Student: The target is NirD, the small subunit of nitrite reductase from an unclassified Neptuniibacter, and the binder is an antibody Fv.

Target: MTTIDSNAEWIDLCSKNDLIPHSGVAAMHEGQQIALFYIPEYENEIFAVGNNDPFSGSNVLSRGLIGDLQGEPMVASPLYKQHFSLSSGACIEEPDVSVPVWPARFVDDQVQIML

Starting design: VH: QVQLVQSGAEVKKPGSSVKVSCKASGGIFSDSIYSWVRQAPGQGLEWMGWISPALGLTNYAQKFQGRVIITADESSNTAYMELNSLKSEDTAVYYCAKEENYFTFDPDDIGSGALDIWGQGTMVTVSS VL: DIVLTQTPLSLPVSLGDQASISCRSSQSFKFKYFGKNLHWYLQKPGQSPKLLIYKVSNRASGVPDRFSGSGSGTDFTLKISRVEAEDLGVYFCSQLGEGYRTTFGAGTKLELK

Predicted complex (target, then binder):
């Protein structure tokens, strides 16, 4: 039986050394601007979300403040501080608004995401 | 205590440009968003745009898009507003004003657009 | 963009009167966040505007208790319980709209009868 080739493939995006704990960095892959957050205190440690702030249209979320609300890792946008879940992408201030999220992990010294 | 001090009054001819400065003192320049607001004689307030020096981002009112350029110089703690292709209806007092934009995570501290400190205003007169 | 309609445009008073100024937004916001970002300013003669009330009902530092703000949705009100001479001038409402653009109302002139 032939398995259909899956799009569930992990890709190498950047080196772990490109990341700063408790901070975000921006990365680009095939025209998509991705915000990566390294938070060692969480079991998953690393989170990938869209870098676009949907309220301003600016690619700034990687420059936001990281925090925790009731166990949920979050980023506050650096402009007007709306909060987005790093796990689900959902916005606290407008629950019908979200940003894209992607699974992310470390393998060896590489940051991988699943697109 | 933050203060905003603007450059002096200017008289300009139609078709020219003006660049007004706004120097901030008494705080950290990049901890604020700076807006420009004008007021024609006997008229109300008209928001023109803002700049976030920390992020290098600008936002303009649609009426002024293409004519206004707002910039900031962090080395001098100064914001600038340049208005091009001046017309007589651009005669106004031009204010800079700021709102706080502290780095904070607290959900109760989200931004609001409230302009808490204003400069003294700069009269720009456009006449032939 | 939003239009903020202030009424009245001119409000003659005697000192000690109660005064009330209305600000109405032309439309509801797509995002509920922006509806709360309604602010009030006073511009005294010959001066720059000064923040009085932010986020509908919060008094700015140094603003006396006689000033209060209220409202929700598209309808907002500034009240002055006892007008003093220092309160005379033009009152403006403003709102932070979608795309993070600010709009001002046309102003209400508070003046002696």
């Amino acid at each position: 039986m032939t398995t259909i080739d899956s799009n569930a493939e992990w890709i190498d995006l950047c080196s772990k050394n490109d990341l700063i704990p408790h901070s975000g960095v921006a990365a680009m892959h095939e025209g998509q601007q991705i915000a990566l957050f390294y938070i060692p205190e969480y079991e998953n440690e690393i989170f990938a979300v869209g870098n676009n702030d949907p309220f301003s249209g600016s690619n700034v979320l990687s420059r936001g403040l990281i925090g925790d609300l009731q166990g949920e890792p979050m980023v506050a946008s650096p402009l007007y501080k709306q909060h987005f879940s790093l796990s689900s992408g959902a916005c606290i201030e407008e629950p019908d608004v979200s940003v894209p999220v992607w699974p992310a992990r470390f393998v060896d010294d590489q940051v991988q995401i699943m697109l | 205590q933050v203060q905003l001090v603007q450059s002096g009054a200017e008289v300009k001819k139609p078709g020219s440009s003006v660049k007004v400065s706004c120097k901030a003192s008494g705080g950290i320049f990049s901890d604020s968003i700076y807006s420009w607001v004008r007021q024609a004689p006997g008229q109300g307030l008209e928001w023109m745009g803002w700049i976030s020096p920390a992020l290098g981002l600008t936002n303009y009112a649609q009426k002024f898009q293409g004519r206004v350029i707002i910039t900031a110089d962090e080395s001098s703690n100064t914001a600038y507003m340049e208005l091009n292709s001046l017309k007589s209806e651009d005669t106004a007092v031009y204010y800079c004003a700021k709102e706080e934009n502290y780095f904070t995570f607290d959900p109760d501290d989200i931004g609001s657009g409230a302009l808490d400190i204003w400069g003294q205003g700069t009269m720009v007169t456009v006449s032939s | 963009d939003i239009v903020l309609t202030q009424t009245p445009l001119s409000l003659p008073v005697s000192l000690g009167d109660q005064a009330s100024i209305s600000c109405r937004s032309s439309q509801s916001f797509k995002f509920k966040y922006f509806g709360k970002n309604l602010h009030w300013y006073l511009q005294k003669p010959g001066q720059s505007p000064k923040l009085l009330i932010y986020k509908v009902s919060n008094r700015a530092s140094g603003v006396p208790d006689r000033f209060s703000g209220s409202g929700s949705g598209t309808d907002f009100t500034l009240k002055i319980s006892r007008v003093e001479a220092e309160d005379l001038g033009v009152y403006f409402c403003s709102q932070l709209g979608e795309g993070y653009r600010t709009t001002f109302g046309a102003g209400t002139k508070l003046e002696l009868k």

How does it sit?

Tutor: Every structure and binding change here is a computed prediction, with nothing measured. Numbering is sequential along each chain; HC and LC mark the antibody's heavy and light chains, and unmarked residues are the target's.

Both chains surround the loop carrying L79 and Y80. HC CDR-H2 reaches R63, CDR-H3 extends across the strands around L65 and H83, and LC CDR-L1 meets F55 and E94.

Student: What happens with HC E99Y + G111K?

Tutor: HC E99 packs against Y80 and hydrogen-bonds to it, while HC G111 pairs backbone to backbone with it. The mutant is a far poorer predicted binder, with no reliable pose. Larger side chains may crowd Y80, though either change could be responsible.

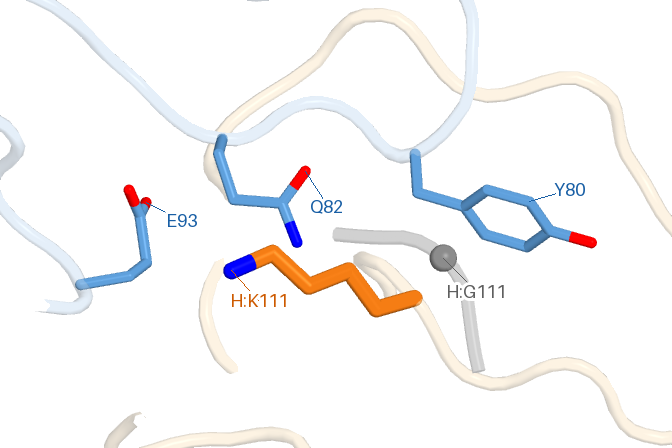
HC G111K, laid onto the earlier pose near Y80, Q82 and E93, with the old side chain gray, the new one orange and target residues blue. The close-ups each come from a single predicted structure, whose polar contacts are dashed; a bond that most other predictions lack is treated as absent in the text.

Student: And HC I110G + LC F31E?

Tutor: HC I110 rests on K81 and E93, and LC F31 on F55, E94 and V97. Predicted binding is about unchanged, so the baseline stays. The glycine only grazes the target, the glutamate finds no steady partner, and LC K32 loses its backbone bond to E94. New contacts, from HC W50 to Y80 and LC Y100 to D53 and Q82, may compensate.

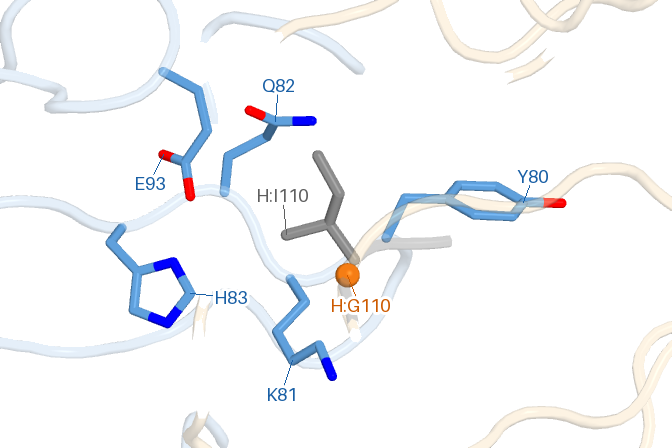
HC I110G beside Y80, K81, Q82, H83 and E93.

Student: What about LC Y33H?

Tutor: LC Y33, in CDR-L1, holds E94 through a backbone hydrogen bond. Histidine gives a better predicted binder and joins the baseline. It keeps that bond, adds hydrogen bonds to Q82 and E94, and packs against F55, Q82 and E93. A compact ring able to donate and accept hydrogen bonds seems to suit this polar patch.

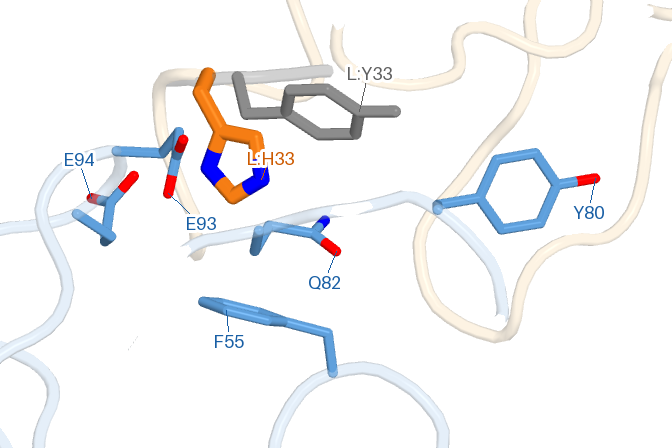
LC Y33H among F55, Y80, Q82, E93 and E94.

Student: How does HC I33F + I110S fare?

Tutor: HC I33, in CDR-H1, leans on Y80, and HC I110 on K81 and E93. The result is a poorer predicted binder. Phenylalanine touches L79 and Y80, but HC W50 shifts from L79 to Y80, LC F34 leaves F55, and serine makes little contact. Since glycine at HC 110 was tolerated in another pairing, the bulky ring is a plausible, unproven cause.

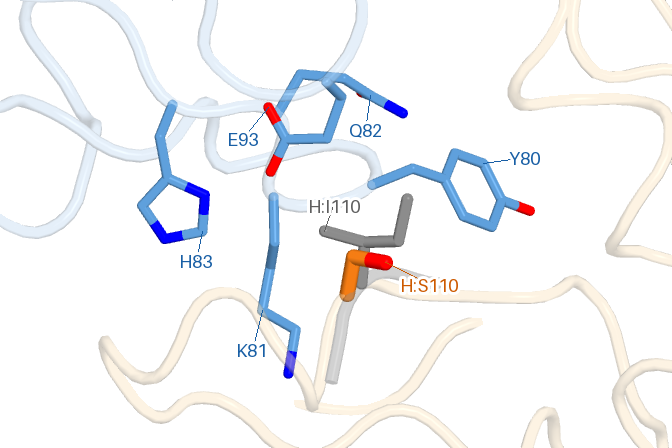
HC I110S near Y80, K81, Q82, H83 and E93.

Student: What of HC W50M + G113V?

Tutor: HC W50 packs against L79, while HC G113 just brushes Y80. This pair makes a much poorer predicted binder. Methionine scarcely reaches L79, and valine scarcely reaches K81. Despite new packing elsewhere, HC I33 loses Y80, and the hydrogen bonds from HC E99 to Y80 and HC L55 to R63 disappear. Losing the broad ring or enlarging the glycine could unsettle the fit.

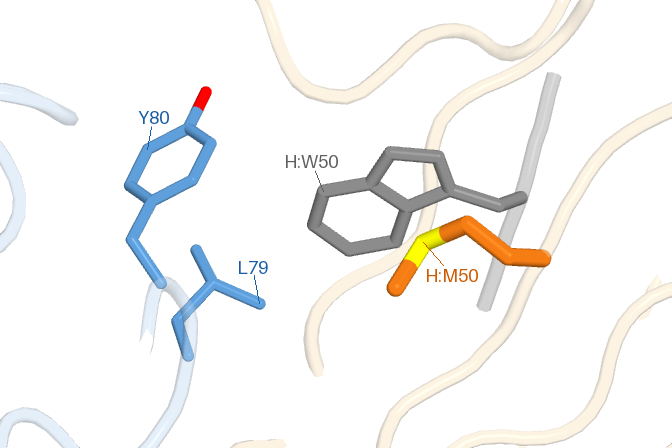
HC W50M beside L79 and Y80.

Student: And HC E100I + Y102N?

Tutor: Both lie in CDR-H3, where HC E100 has no steady target contact and HC Y102 only grazes K81. Together the changes yield a better predicted binder, and both enter the baseline. The new residues are just as detached; elsewhere, HC I33 gains L79 and HC F105 loses D68. These contacts don't explain the gain, though the loop's shape might matter.

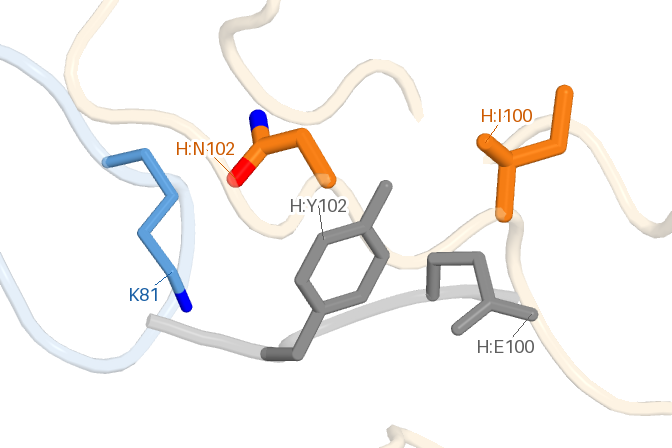
HC Y102N + E100I near K81, with the old binder laid onto the new pose.

Student: What does HC I33L + G113N do?

Tutor: HC I33 now packs against L79 and Y80, and HC G113 is barely in touch with Y80. The mutant is a poorer predicted binder than the baseline. Asparagine gains packing on Y80, but leucine hardly meets either partner, and CDR-H3 loses packing on L65, L69 and K81. Isoleucine's branching may fit better, or the asparagine may displace its loop.

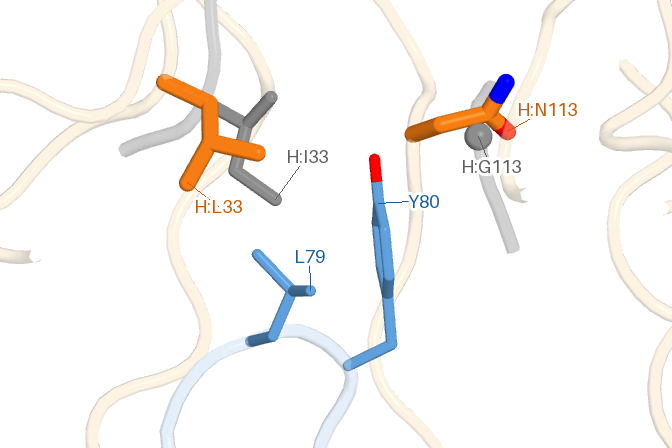
HC I33L + G113N beside L79 and Y80.

Student: How about LC F31Y + Y100L?

Tutor: LC F31 covers F55, E94 and V97. LC Y100, in CDR-L3, touches F55, S56, L79 and Y80 and hydrogen-bonds to Q82. A better predicted binder results, and the baseline takes both changes. Tyrosine keeps the phenylalanine's partners, while leucine retains only S56 and Y80. LC H33 gains packing on E94, and HC F105 loses its backbone bond to H83. The smaller leucine may let CDR-L1 settle, but neither change can be credited alone.

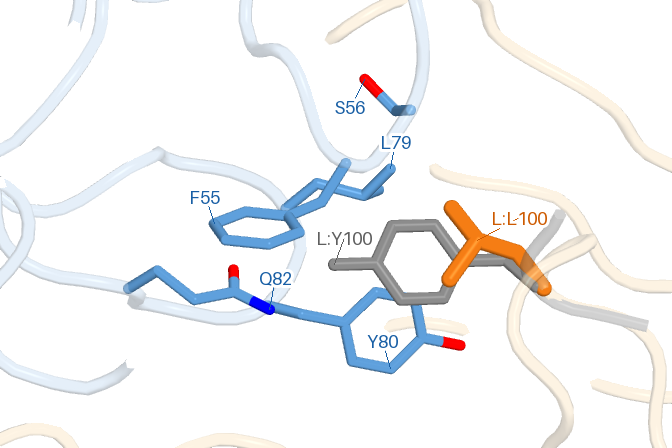
LC Y100L among F55, S56, L79, Y80 and Q82.

Student: And HC F105I + LC L96A?

Tutor: HC F105 lies across L65, I66, G67, M74, A76 and H83, and LC L96 supports Y80. This is a far poorer predicted binder, and its pose is uncertain. Both replacements are smaller, so thinner hydrophobic packing at either site could be the cause.

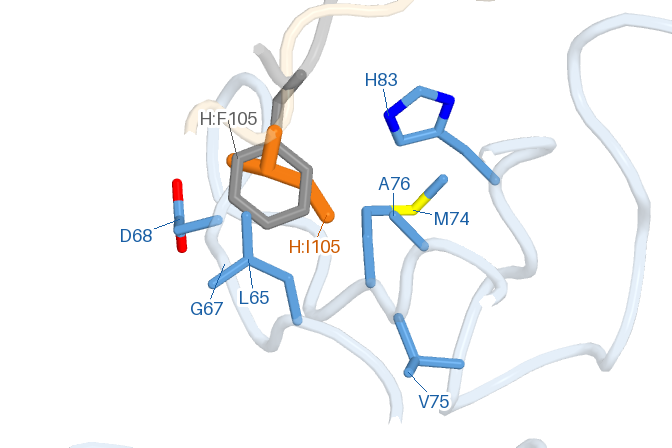
HC F105I near L65, G67, D68, M74, V75, A76 and H83.

Student: What comes of HC E99R + G113F?

Tutor: HC E99 hydrogen-bonds to Y80 and packs against it, with HC G113 at its edge. The prediction is for a much poorer binder. Arginine bonds to the L79 backbone but brings positive charge close to K81, and phenylalanine presses on Y80 and K81. Y80 gains LC F34 and G99 as partners but loses HC I33, HC G111 and LC L96. Repulsion and crowding may both contribute.

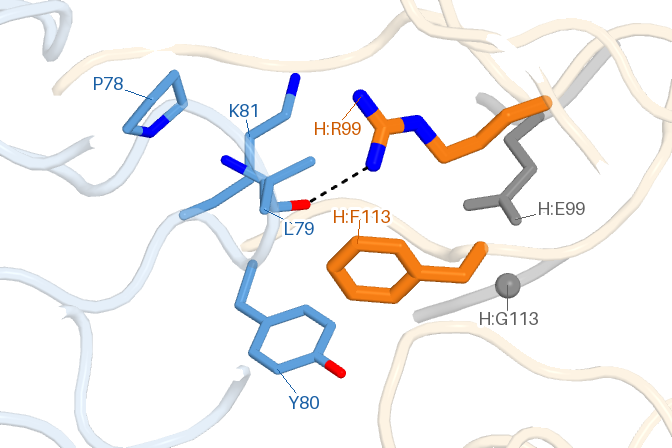
HC E99R + G113F beside P78, L79, Y80 and K81.

Student: What about HC F105M?

Tutor: HC F105 spans the strand surface from L65 to H83. Methionine leaves a comparable predicted binder, and the baseline keeps phenylalanine. The new side chain holds the same partners except M74, and the backbone bond to H83 returns. A long, flexible hydrophobic group can apparently stand in for the ring.

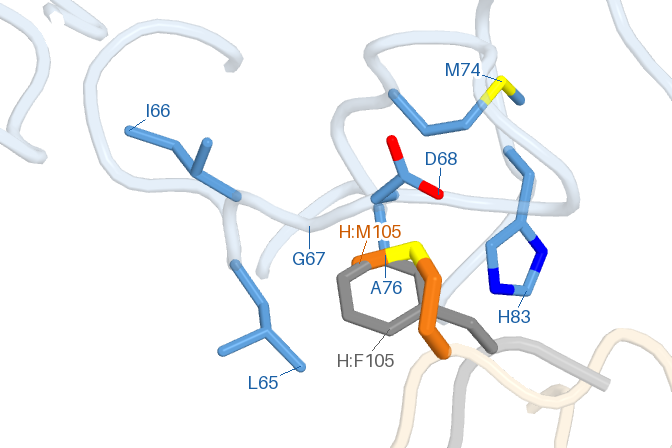
HC F105M against L65, I66, G67, D68, M74, A76 and H83.

Student: And HC L55W?

Tutor: HC L55 nestles against R63, P78 and L79. With tryptophan, the design is a far poorer predicted binder. The ring keeps R63 and P78 but trades L79 for V60. HC A54 loses its backbone bond to R63, and HC I33 comes off L79. The extra bulk probably pushes CDR-H2 out of place.

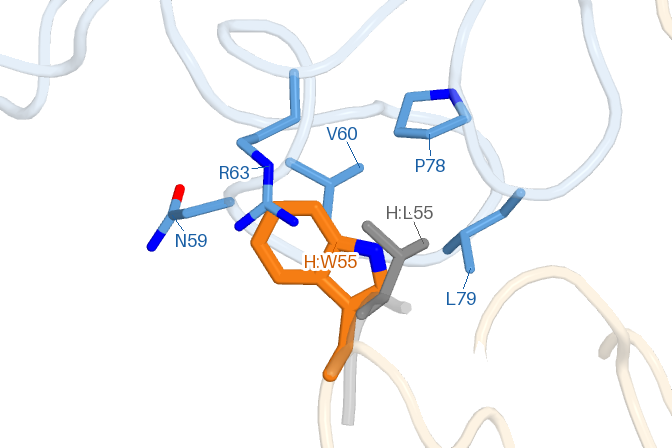
HC L55W near N59, V60, R63, P78 and L79.

Student: What happens with HC N101R?

Tutor: HC N101 hydrogen-bonds to K81. The mutant is neither a better nor a poorer predicted binder, so it is not kept. Arginine bonds to the P78 and L79 backbone instead, seemingly an even exchange.

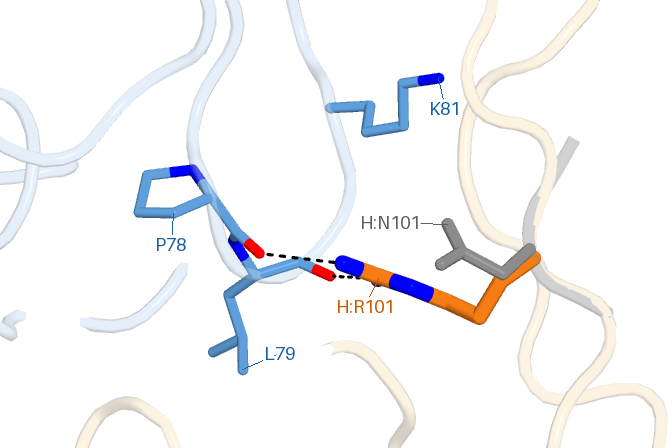
HC N101R beside P78, L79 and K81.

Student: And HC G111I + LC L100F?

Tutor: HC G111 makes the backbone bond with Y80, and LC L100 touches S56 and Y80. Out comes a much poorer predicted binder. Isoleucine packs against Y80 but forfeits the backbone bond, while phenylalanine adds F55 and L79. The lost bond may outweigh the added packing, although the changes are not separated.

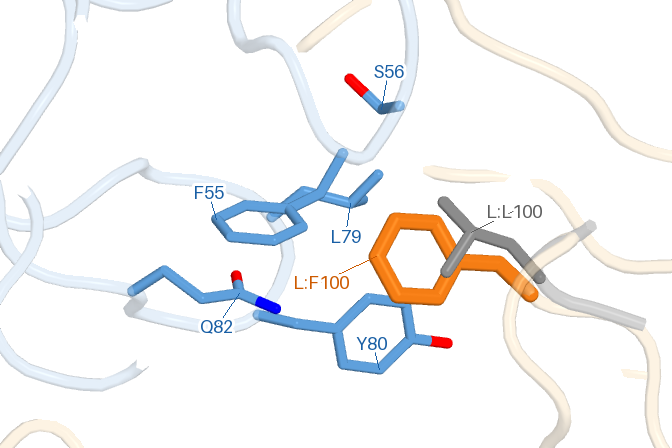
LC L100F among F55, S56, L79, Y80 and Q82.

Student: Which design is best overall?

Tutor: The one carrying HC E100I + Y102N and LC F31Y + Y33H + Y100L. It is a far better predicted binder than the start, with a confidently modelled interface.

Final design: VH: QVQLVQSGAEVKKPGSSVKVSCKASGGIFSDSIYSWVRQAPGQGLEWMGWISPALGLTNYAQKFQGRVIITADESSNTAYMELNSLKSEDTAVYYCAKEINNFTFDPDDIGSGALDIWGQGTMVTVSS VL: DIVLTQTPLSLPVSLGDQASISCRSSQSFKYKHFGKNLHWYLQKPGQSPKLLIYKVSNRASGVPDRFSGSGSGTDFTLKISRVEAEDLGVYFCSQLGEGLRTTFGAGTKLELK

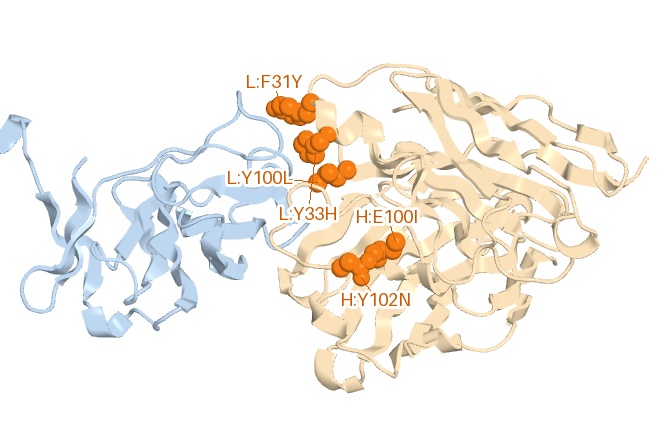
The final complex, with the target pale blue, the binder pale orange and side chains that differ from the start as orange spheres.

Student: So what does this target want?

Tutor: The predictions favor a close fit around L79 and Y80: hydrophobic packing from HC I33, W50 and L55 and LC L96 and L100, hydrogen bonds from HC E99 and the HC G111 backbone, and glycine at HC 113. Much of that evidence comes from paired changes.

They also favor histidine at LC 33 for Q82 and E94, an aromatic at LC 31 over F55, and phenylalanine or methionine at HC 105. HC 101 accepts either asparagine or arginine, and HC I100 and N102 help as a pair without clear contacts.

They argue against a bulky ring at HC 55, positive charge at HC 99, and enlarging the glycines beside Y80, even when doing so adds packing.